Q: The target is a DUF1330 domain-containing protein from Rhodobacterales: MAIKGGSSMSKGYIIAHIDVHNAEKFGQFREMSASVLSEFGGKVLVGNPTAEQREGQMKSLTIVVEFPDVDTARRFYESQGYGEARAVRQQAADTDLMIVEGV

The starting binder is a nanobody, numbered sequentially along its chain: QLQLVESGGGLVQAGGSLRLSCTASGFTTATGWFRQGPGKEREFVASIGRFTGKTYYADSVKGRFTISRDNAKNTLYLQMNSLKSEDTAVYYCAAFDLFFFLPPGNERAYAYWGKGTRVTVSS

Computed backbone of the complex, before any changes:
Amino acid sequence: MAIKGGSSMSKGYIIAHIDVHNAEKFGQFREMSASVLSEFGGKVLVGNPTAEQREGQMKSLTIVVEFPDVDTARRFYESQGYGEARAVRQQAADTDLMIVEGV
Amino acid sequence: QLQLVESGGGLVQAGGSLRLSCTASGFTTATGWFRQGPGKEREFVASIGRFTGKTYYADSVKGRFTISRDNAKNTLYLQMNSLKSEDTAVYYCAAFDLFFFLPPGNERAYAYWGKGTRVTVSS
Repeated sequence: MAIKGGSSMSKGYIIAHIDVHNAEKFGQFREMSASVLSEFGGKVLVGNPTAEQREGQMKSLTIVVEFPDVDTARRFYESQGYGEARAVRQQAADTDLMIVEGV
Repeated sequence: QLQLVESGGGLVQAGGSLRLSCTASGFTTATGWFRQGPGKEREFVASIGRFTGKTYYADSVKGRFTISRDNAKNTLYLQMNSLKSEDTAVYYCAAFDLFFFLPPGNERAYAYWGKGTRVTVSS
């Protein structure tokens, strides 16, 4: 009896905490990244600017994006389309971003 | 004070056309149209990216409706052609929330809403 599916069926996640200091440029980043997210099958699970802070000090906007697997999340992040969007985001916001494999 | 004002609604025969306008004031920018038909939930109609100009349409209106913006006038338009009785609804324009990171078809992505303009399509 084989153990099936965990790592090979595990989703990939991009998790970010963001402090926006230029709302207009951040809006541009969102629009630029939307089609790239769709291309890579990214699904936004969380995009909330008002997360309830319980412990620690996190930047206020919390983003969780789910991808089919972690390699897809990496390819999205490294893609030309996202790279262009990322440059705009970096002008608009301070970001802590990680890529993590789900269970 | 209203920040988004829709206009252009009215009574039109099936097969006809109508153009809706939404003028935004102040800092807000309208980017989306939703509608609520009789006895139905409010549903997405169309959106246009404020910065990219990329358009999205509900399947039920593709090929018949065209969304556009005049950035100089801060006005959002919805050209509705080949109208059907099922297009009867109150139409709302809405302004995208710059801080929520949600898709344009999701109502929660929008911070400000107009009061709506009624479109009635008669057979």

A: Every structure here, and every gain, loss or tie in binding, is computed rather than measured.

Q: The first candidate, T52K, binds about as well as the starting design, our template. True or false?

A: False; it is predicted to bind worse. Binder T52 rests against target E31 and hydrogen-bonds to it. With lysine, no reliable binding arrangement emerges, so the contacts cannot show why.

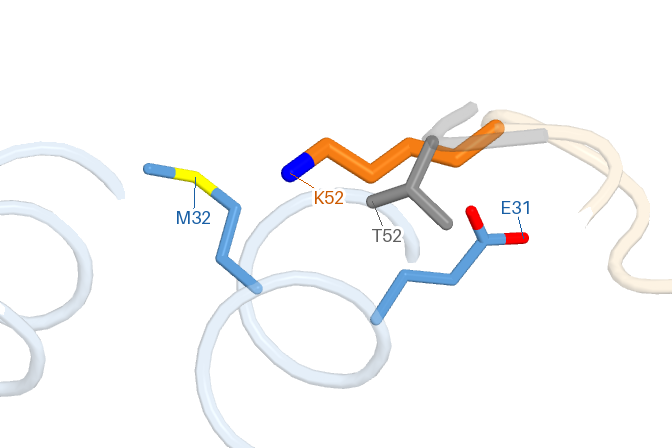
T52K beside target E31 and M32, with the old side chain gray, the new one orange and target residues blue. Only one of the repeated predictions is pictured each time, with dashes for its possible hydrogen bonds; a bond that most other predictions lack is treated as absent in the text.

Q: Up, down or flat: binding after L98P?

A: Up, by prediction, and this becomes the template. Proline keeps leucine's contact with target A23 but loses a backbone hydrogen bond to target R30. Binder F101 and L102 gain contacts with target F26 and G47, respectively. Proline restricts the backbone, which may hold the loop in a favorable shape.

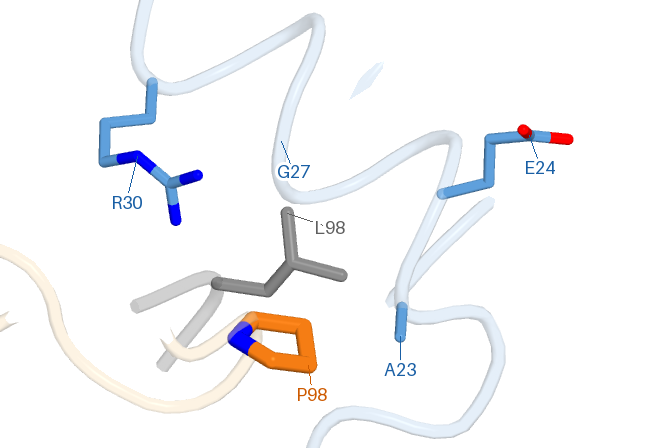
L98P with target A23, E24, G27 and R30.

Q: Would F100S bind better or worse than this template?

A: Worse, as modelled. Serine keeps the backbone hydrogen bond to target R30 but loses the ring's contact with target P49. Binder F101 also leaves target L37, and binder L102 leaves target G47, suggesting a looser loop in this template.

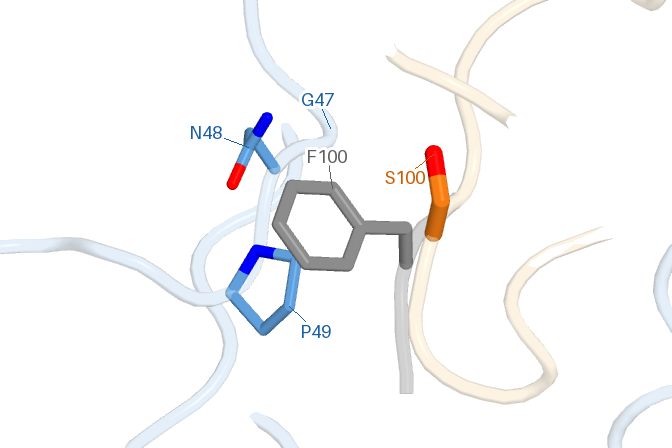
F100S with target G47, N48 and P49.

Q: Judge F51Y: does binding drop?

A: No, predicted binding holds steady, and the template keeps F51. Either ring lies against E24, G27, Q28 and E31 on a target helix. Tyrosine adds hydrogen bonds to E24, perhaps merely replacing bonds to water.

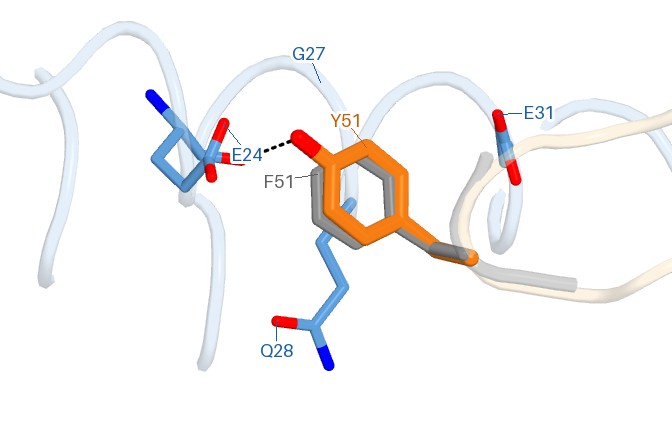
F51Y with target E24, G27, Q28 and E31.

Q: Do P98D and F101R together bring stronger binding?

A: No, predicted binding weakens greatly, with no dependable fit. In the template, P98 touches target A23, while F101 nestles among target F26, F29, R30, L37, V44 and I63. Charges probably suit these largely hydrophobic surroundings poorly, though the two effects cannot be separated.

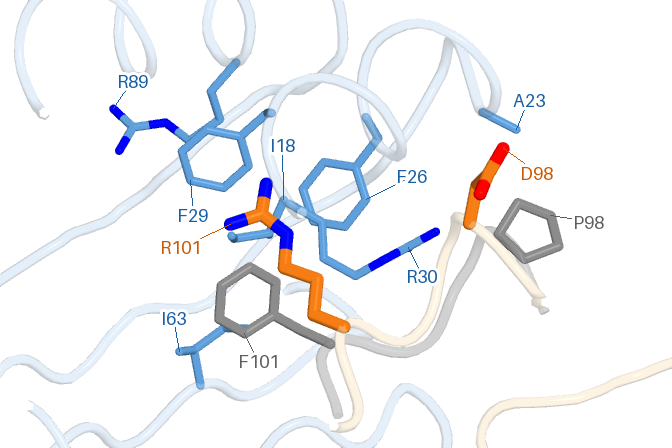
P98D and F101R laid onto the template's pose, with target residues including A23, F26, F29, R30 and I63.

Q: F96L with P98H binds about as well as the template. True or false?

A: False; the pair is computed to bind worse. Binder position 96 still touches target R30, and 98 still touches target A23, but binder L102 loses target G47. The loop may shift, through either mutation or both.

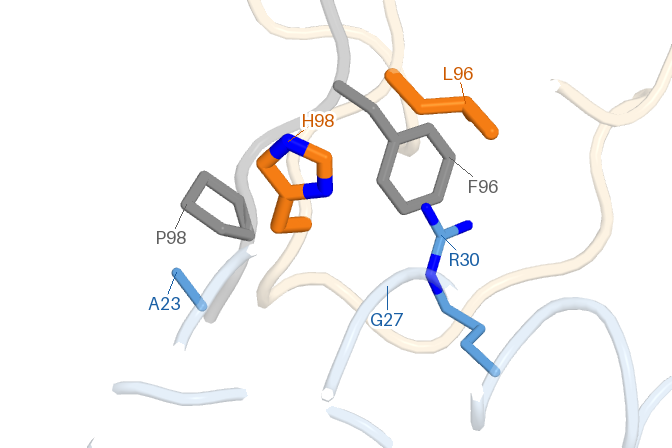
F96L and P98H with target A23, G27 and R30.

Q: Up, down or flat after K54N with F99Y?

A: Up in the prediction, and both join the template. Binder K54 only grazes target S35, and asparagine makes no lasting contact. Tyrosine at 99 meets target V20, A23 and P49, just as phenylalanine does. These contacts neither explain the gain nor assign it to one mutation.

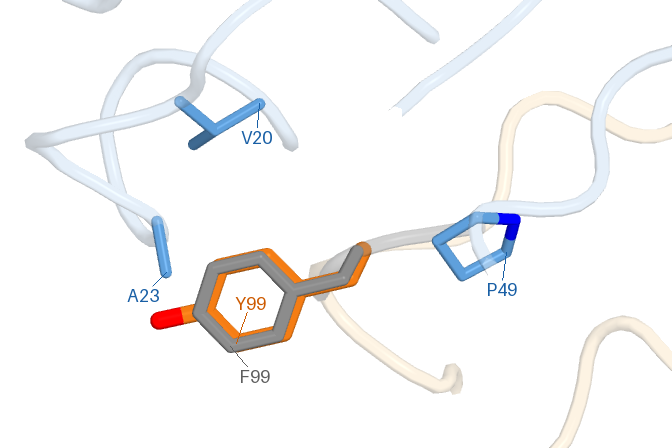
F99Y with target V20, A23 and P49.

Q: Would F101L bind better or worse than the template?

A: Far worse, by prediction, with no convincing placement on the target. Binder F101 fills a pocket lined by target F29, R30, L37, V44 and I63, and its backbone hydrogen-bonds to that of target G47. Leucine is also hydrophobic, so the ring's size and flat shape probably matter.

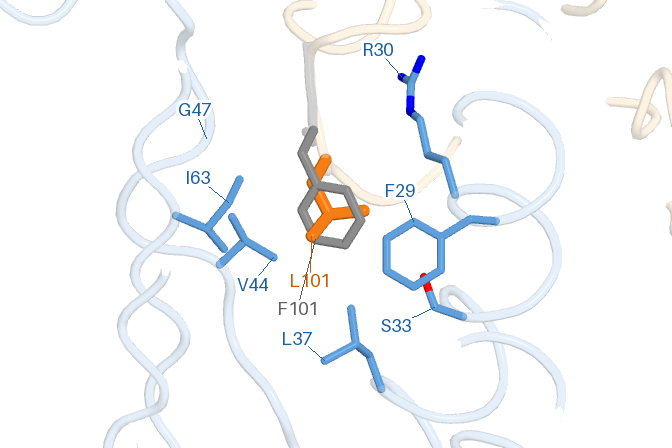
F101L with target F29, R30, S33, L37, V44, G47 and I63.

Q: Judge Y99N: does binding drop?

A: No, modelled binding holds, and Y99 stays in the template. Asparagine keeps the contact with target P49 while giving up V20 and A23, which suggests those contacts contribute little.

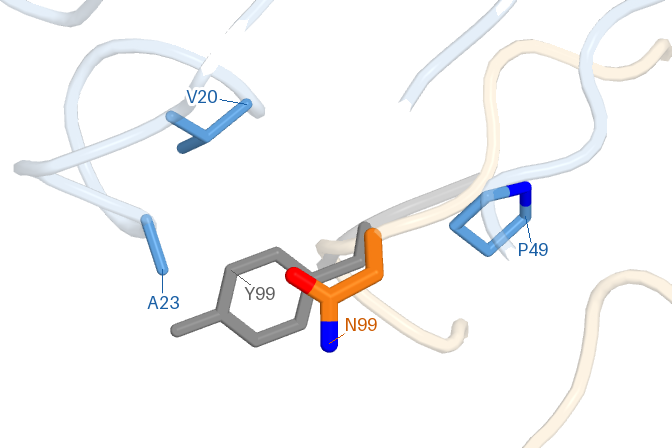
Y99N with target V20, A23 and P49.

Q: Does T52H bring stronger binding?

A: No, binding is expected to weaken. Histidine still hydrogen-bonds to target E31, but lies against target Q28 and M32 instead of E31. Binder P98 also gains a backbone hydrogen bond to target R30. Losing the close fit against E31 may outweigh these additions.

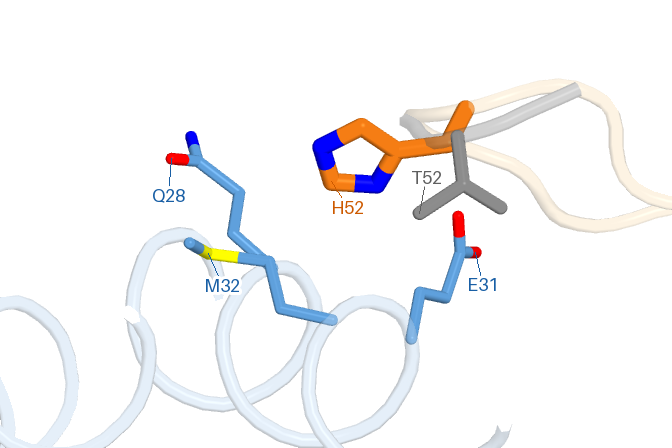
T52H with target Q28, E31 and M32.

Q: F51L and the template bind about equally. True or false?

A: False; predicted binding is far worse, and the bound arrangement is uncertain. Binder F51 spans target E24, G27, Q28 and E31. Glycine has no side chain, so G27 probably leaves a flat patch that a ring covers better than branched leucine can.

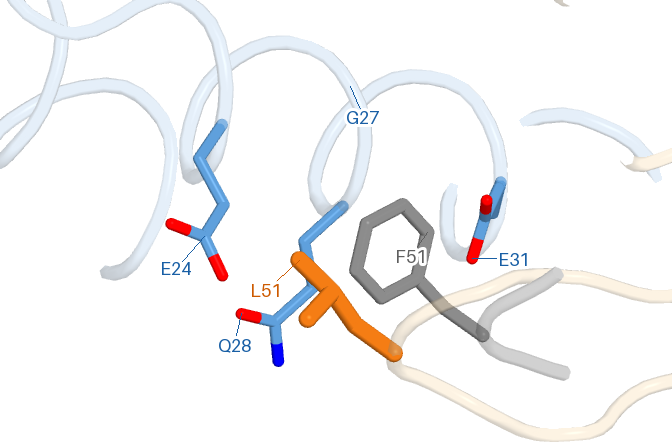
F51L with target E24, G27, Q28 and E31.

Q: Up, down or flat after T52Y?

A: Up, as computed, making this the new template. Tyrosine gives up one of threonine's hydrogen bonds to target E31, keeping the backbone one, and binder R50 loses its salt bridge to target E24. However, the ring reaches target Q28 and M32 while staying against E31, which histidine does not manage. That broader coverage may explain the gain.

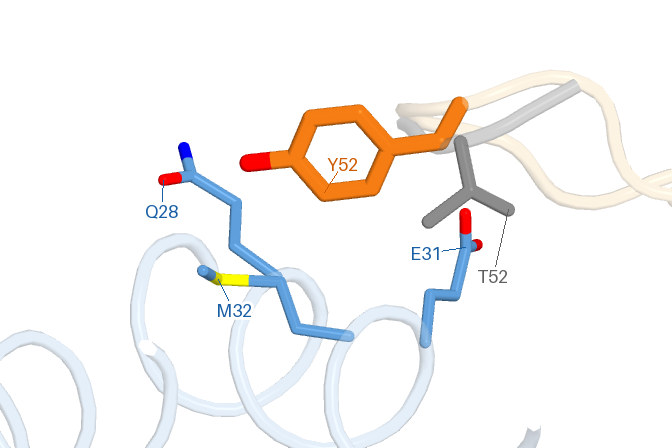
T52Y with target Q28, E31 and M32.

Q: Would P98I bind better or worse?

A: Far worse, the prediction says. In this setting both residues touch target A23 and make a backbone hydrogen bond to target R30, so contacts do not explain it. Proline's effect on loop shape remains a plausible reason.

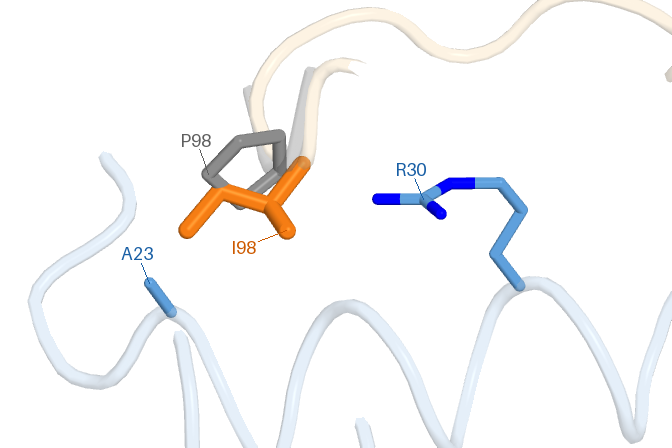
P98I with target A23 and R30.

Q: Judge F100S on the current template: does binding drop?

A: No, predicted binding climbs, and the template takes S100. Serine trades the contact with target P49 for a hydrogen bond to target N48. Binder L102 and R108 also engage N48, and binder F101 settles against target G47, while binder P98 and F101 ease away from target A23 and F26, respectively. The same mutation fares worse without K54N, F99Y and T52Y, so some of those may let the loop seat differently.

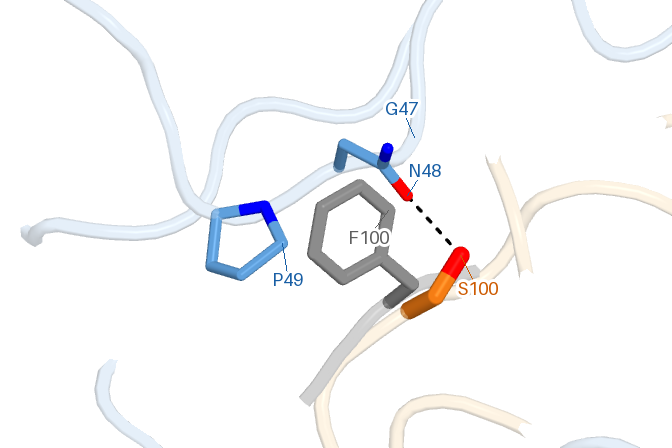
F100S with target G47, N48 and P49.

Q: Do F51S and P98E together strengthen binding?

A: No, computed binding falls sharply. Serine keeps the backbone hydrogen bond to target E31 but loses all the ring's packing along the helix. Glutamate engages target A23 and R30, which proline now only brushes, yet removes the backbone restraint. Either mutation could be responsible.

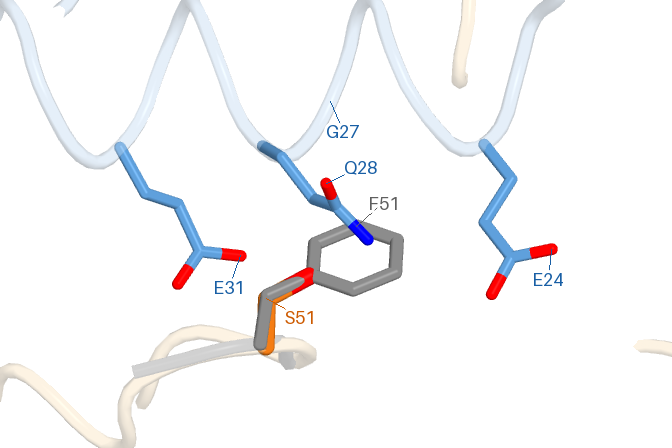
F51S with target E24, G27, Q28 and E31.

Q: L102K binds about as well as the template. True or false?

A: False; it is predicted to bind far worse. Leucine touches target G47 and N48, lysine only G47, and binder S100 and R108 lose their hydrogen bonds to N48. Binder P98 and F101 regain contacts with target R30 and F26, but these apparently cannot replace the network around N48.

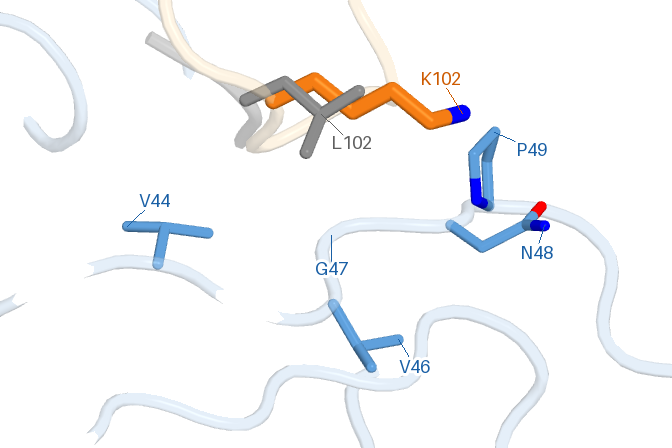
L102K with target V44, V46, G47, N48 and P49.

Q: Up, down or flat after Y99I?

A: Flat, as modelled, so the template stands. Isoleucine touches target V20, A23 and P49 as tyrosine does, and binder F101 picks up target F26. Position 99 seems not to need a ring.

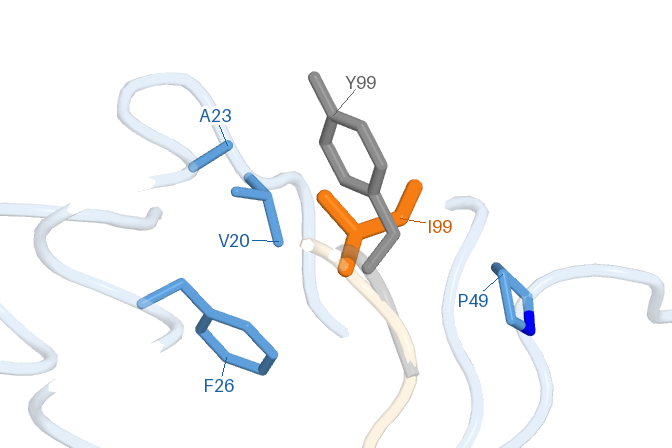
Y99I with target V20, A23, F26 and P49.

Q: Would F51Q bind better or worse?

A: Far worse, by prediction. Glutamine holds on to target Q28 and E31 but loses E24 and G27, again suggesting that this stretch of helix calls for an aromatic ring.

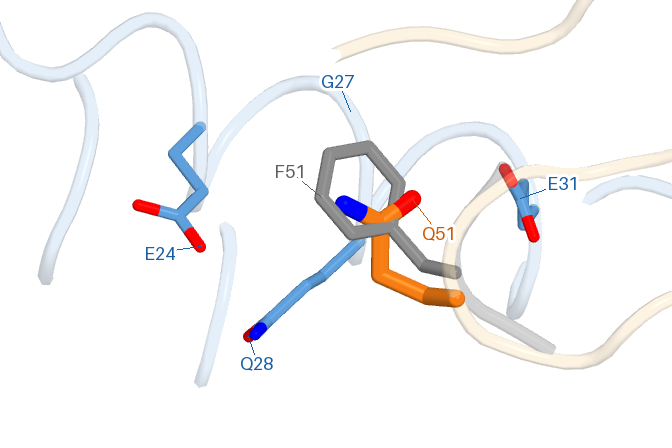
F51Q with target E24, G27, Q28 and E31.

Q: Judge G53R with F101D: does binding drop?

A: Yes, predicted binding drops steeply, with no trustworthy structure for the complex. Binder G53 only skims target E31, whereas F101 fills the target's hydrophobic pocket. Burying aspartate there is probably costly, though arginine at 53 may contribute.

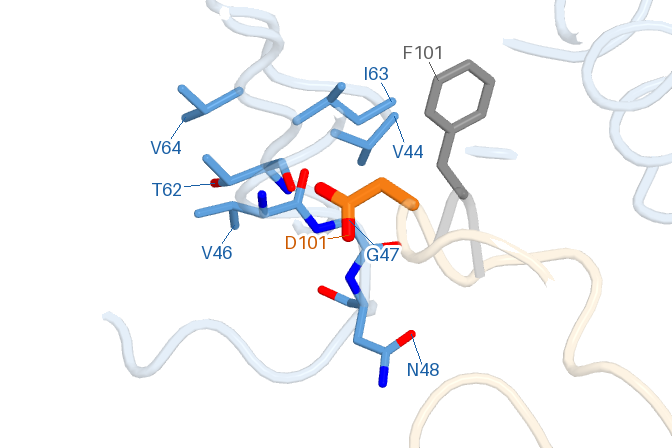
F101D laid onto the template's pose, with target residues including V44, V46, G47 and I63.

Q: Which candidate comes out best overall?

A: The one carrying T52Y, K54N, L98P, F99Y and F100S. It has a confidently modelled interface and is predicted to bind far better than the start: QLQLVESGGGLVQAGGSLRLSCTASGFTTATGWFRQGPGKEREFVASIGRFYGNTYYADSVKGRFTISRDNAKNTLYLQMNSLKSEDTAVYYCAAFDPYSFLPPGNERAYAYWGKGTRVTVSS

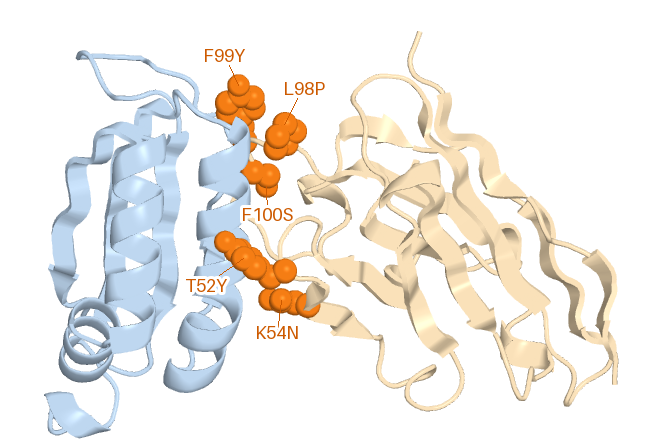
The final complex, with the target pale blue, the binder pale orange and side chains that differ from the start as orange spheres.

Q: What does this target want from a binder?

A: The predictions favor aromatic rings at the main anchors: phenylalanine at binder 101 for the hydrophobic pocket, phenylalanine or tyrosine at 51 over target G27, and tyrosine at 52 across target Q28, E31 and M32. They also favor proline at binder 98, probably for loop shape, and leucine at 102 against target G47 and N48. Serine at binder 100 adds a bond to N48, but is favored only with the other retained mutations present. Binder position 99 is tolerant, accepting tyrosine, asparagine or isoleucine.

They argue against losing the ring at binder 51 or 101, even to leucine, against lysine or histidine at 52, against replacing P98, and against lysine at 102. Charges at 101 also look unfavorable, though they appear only alongside other mutations.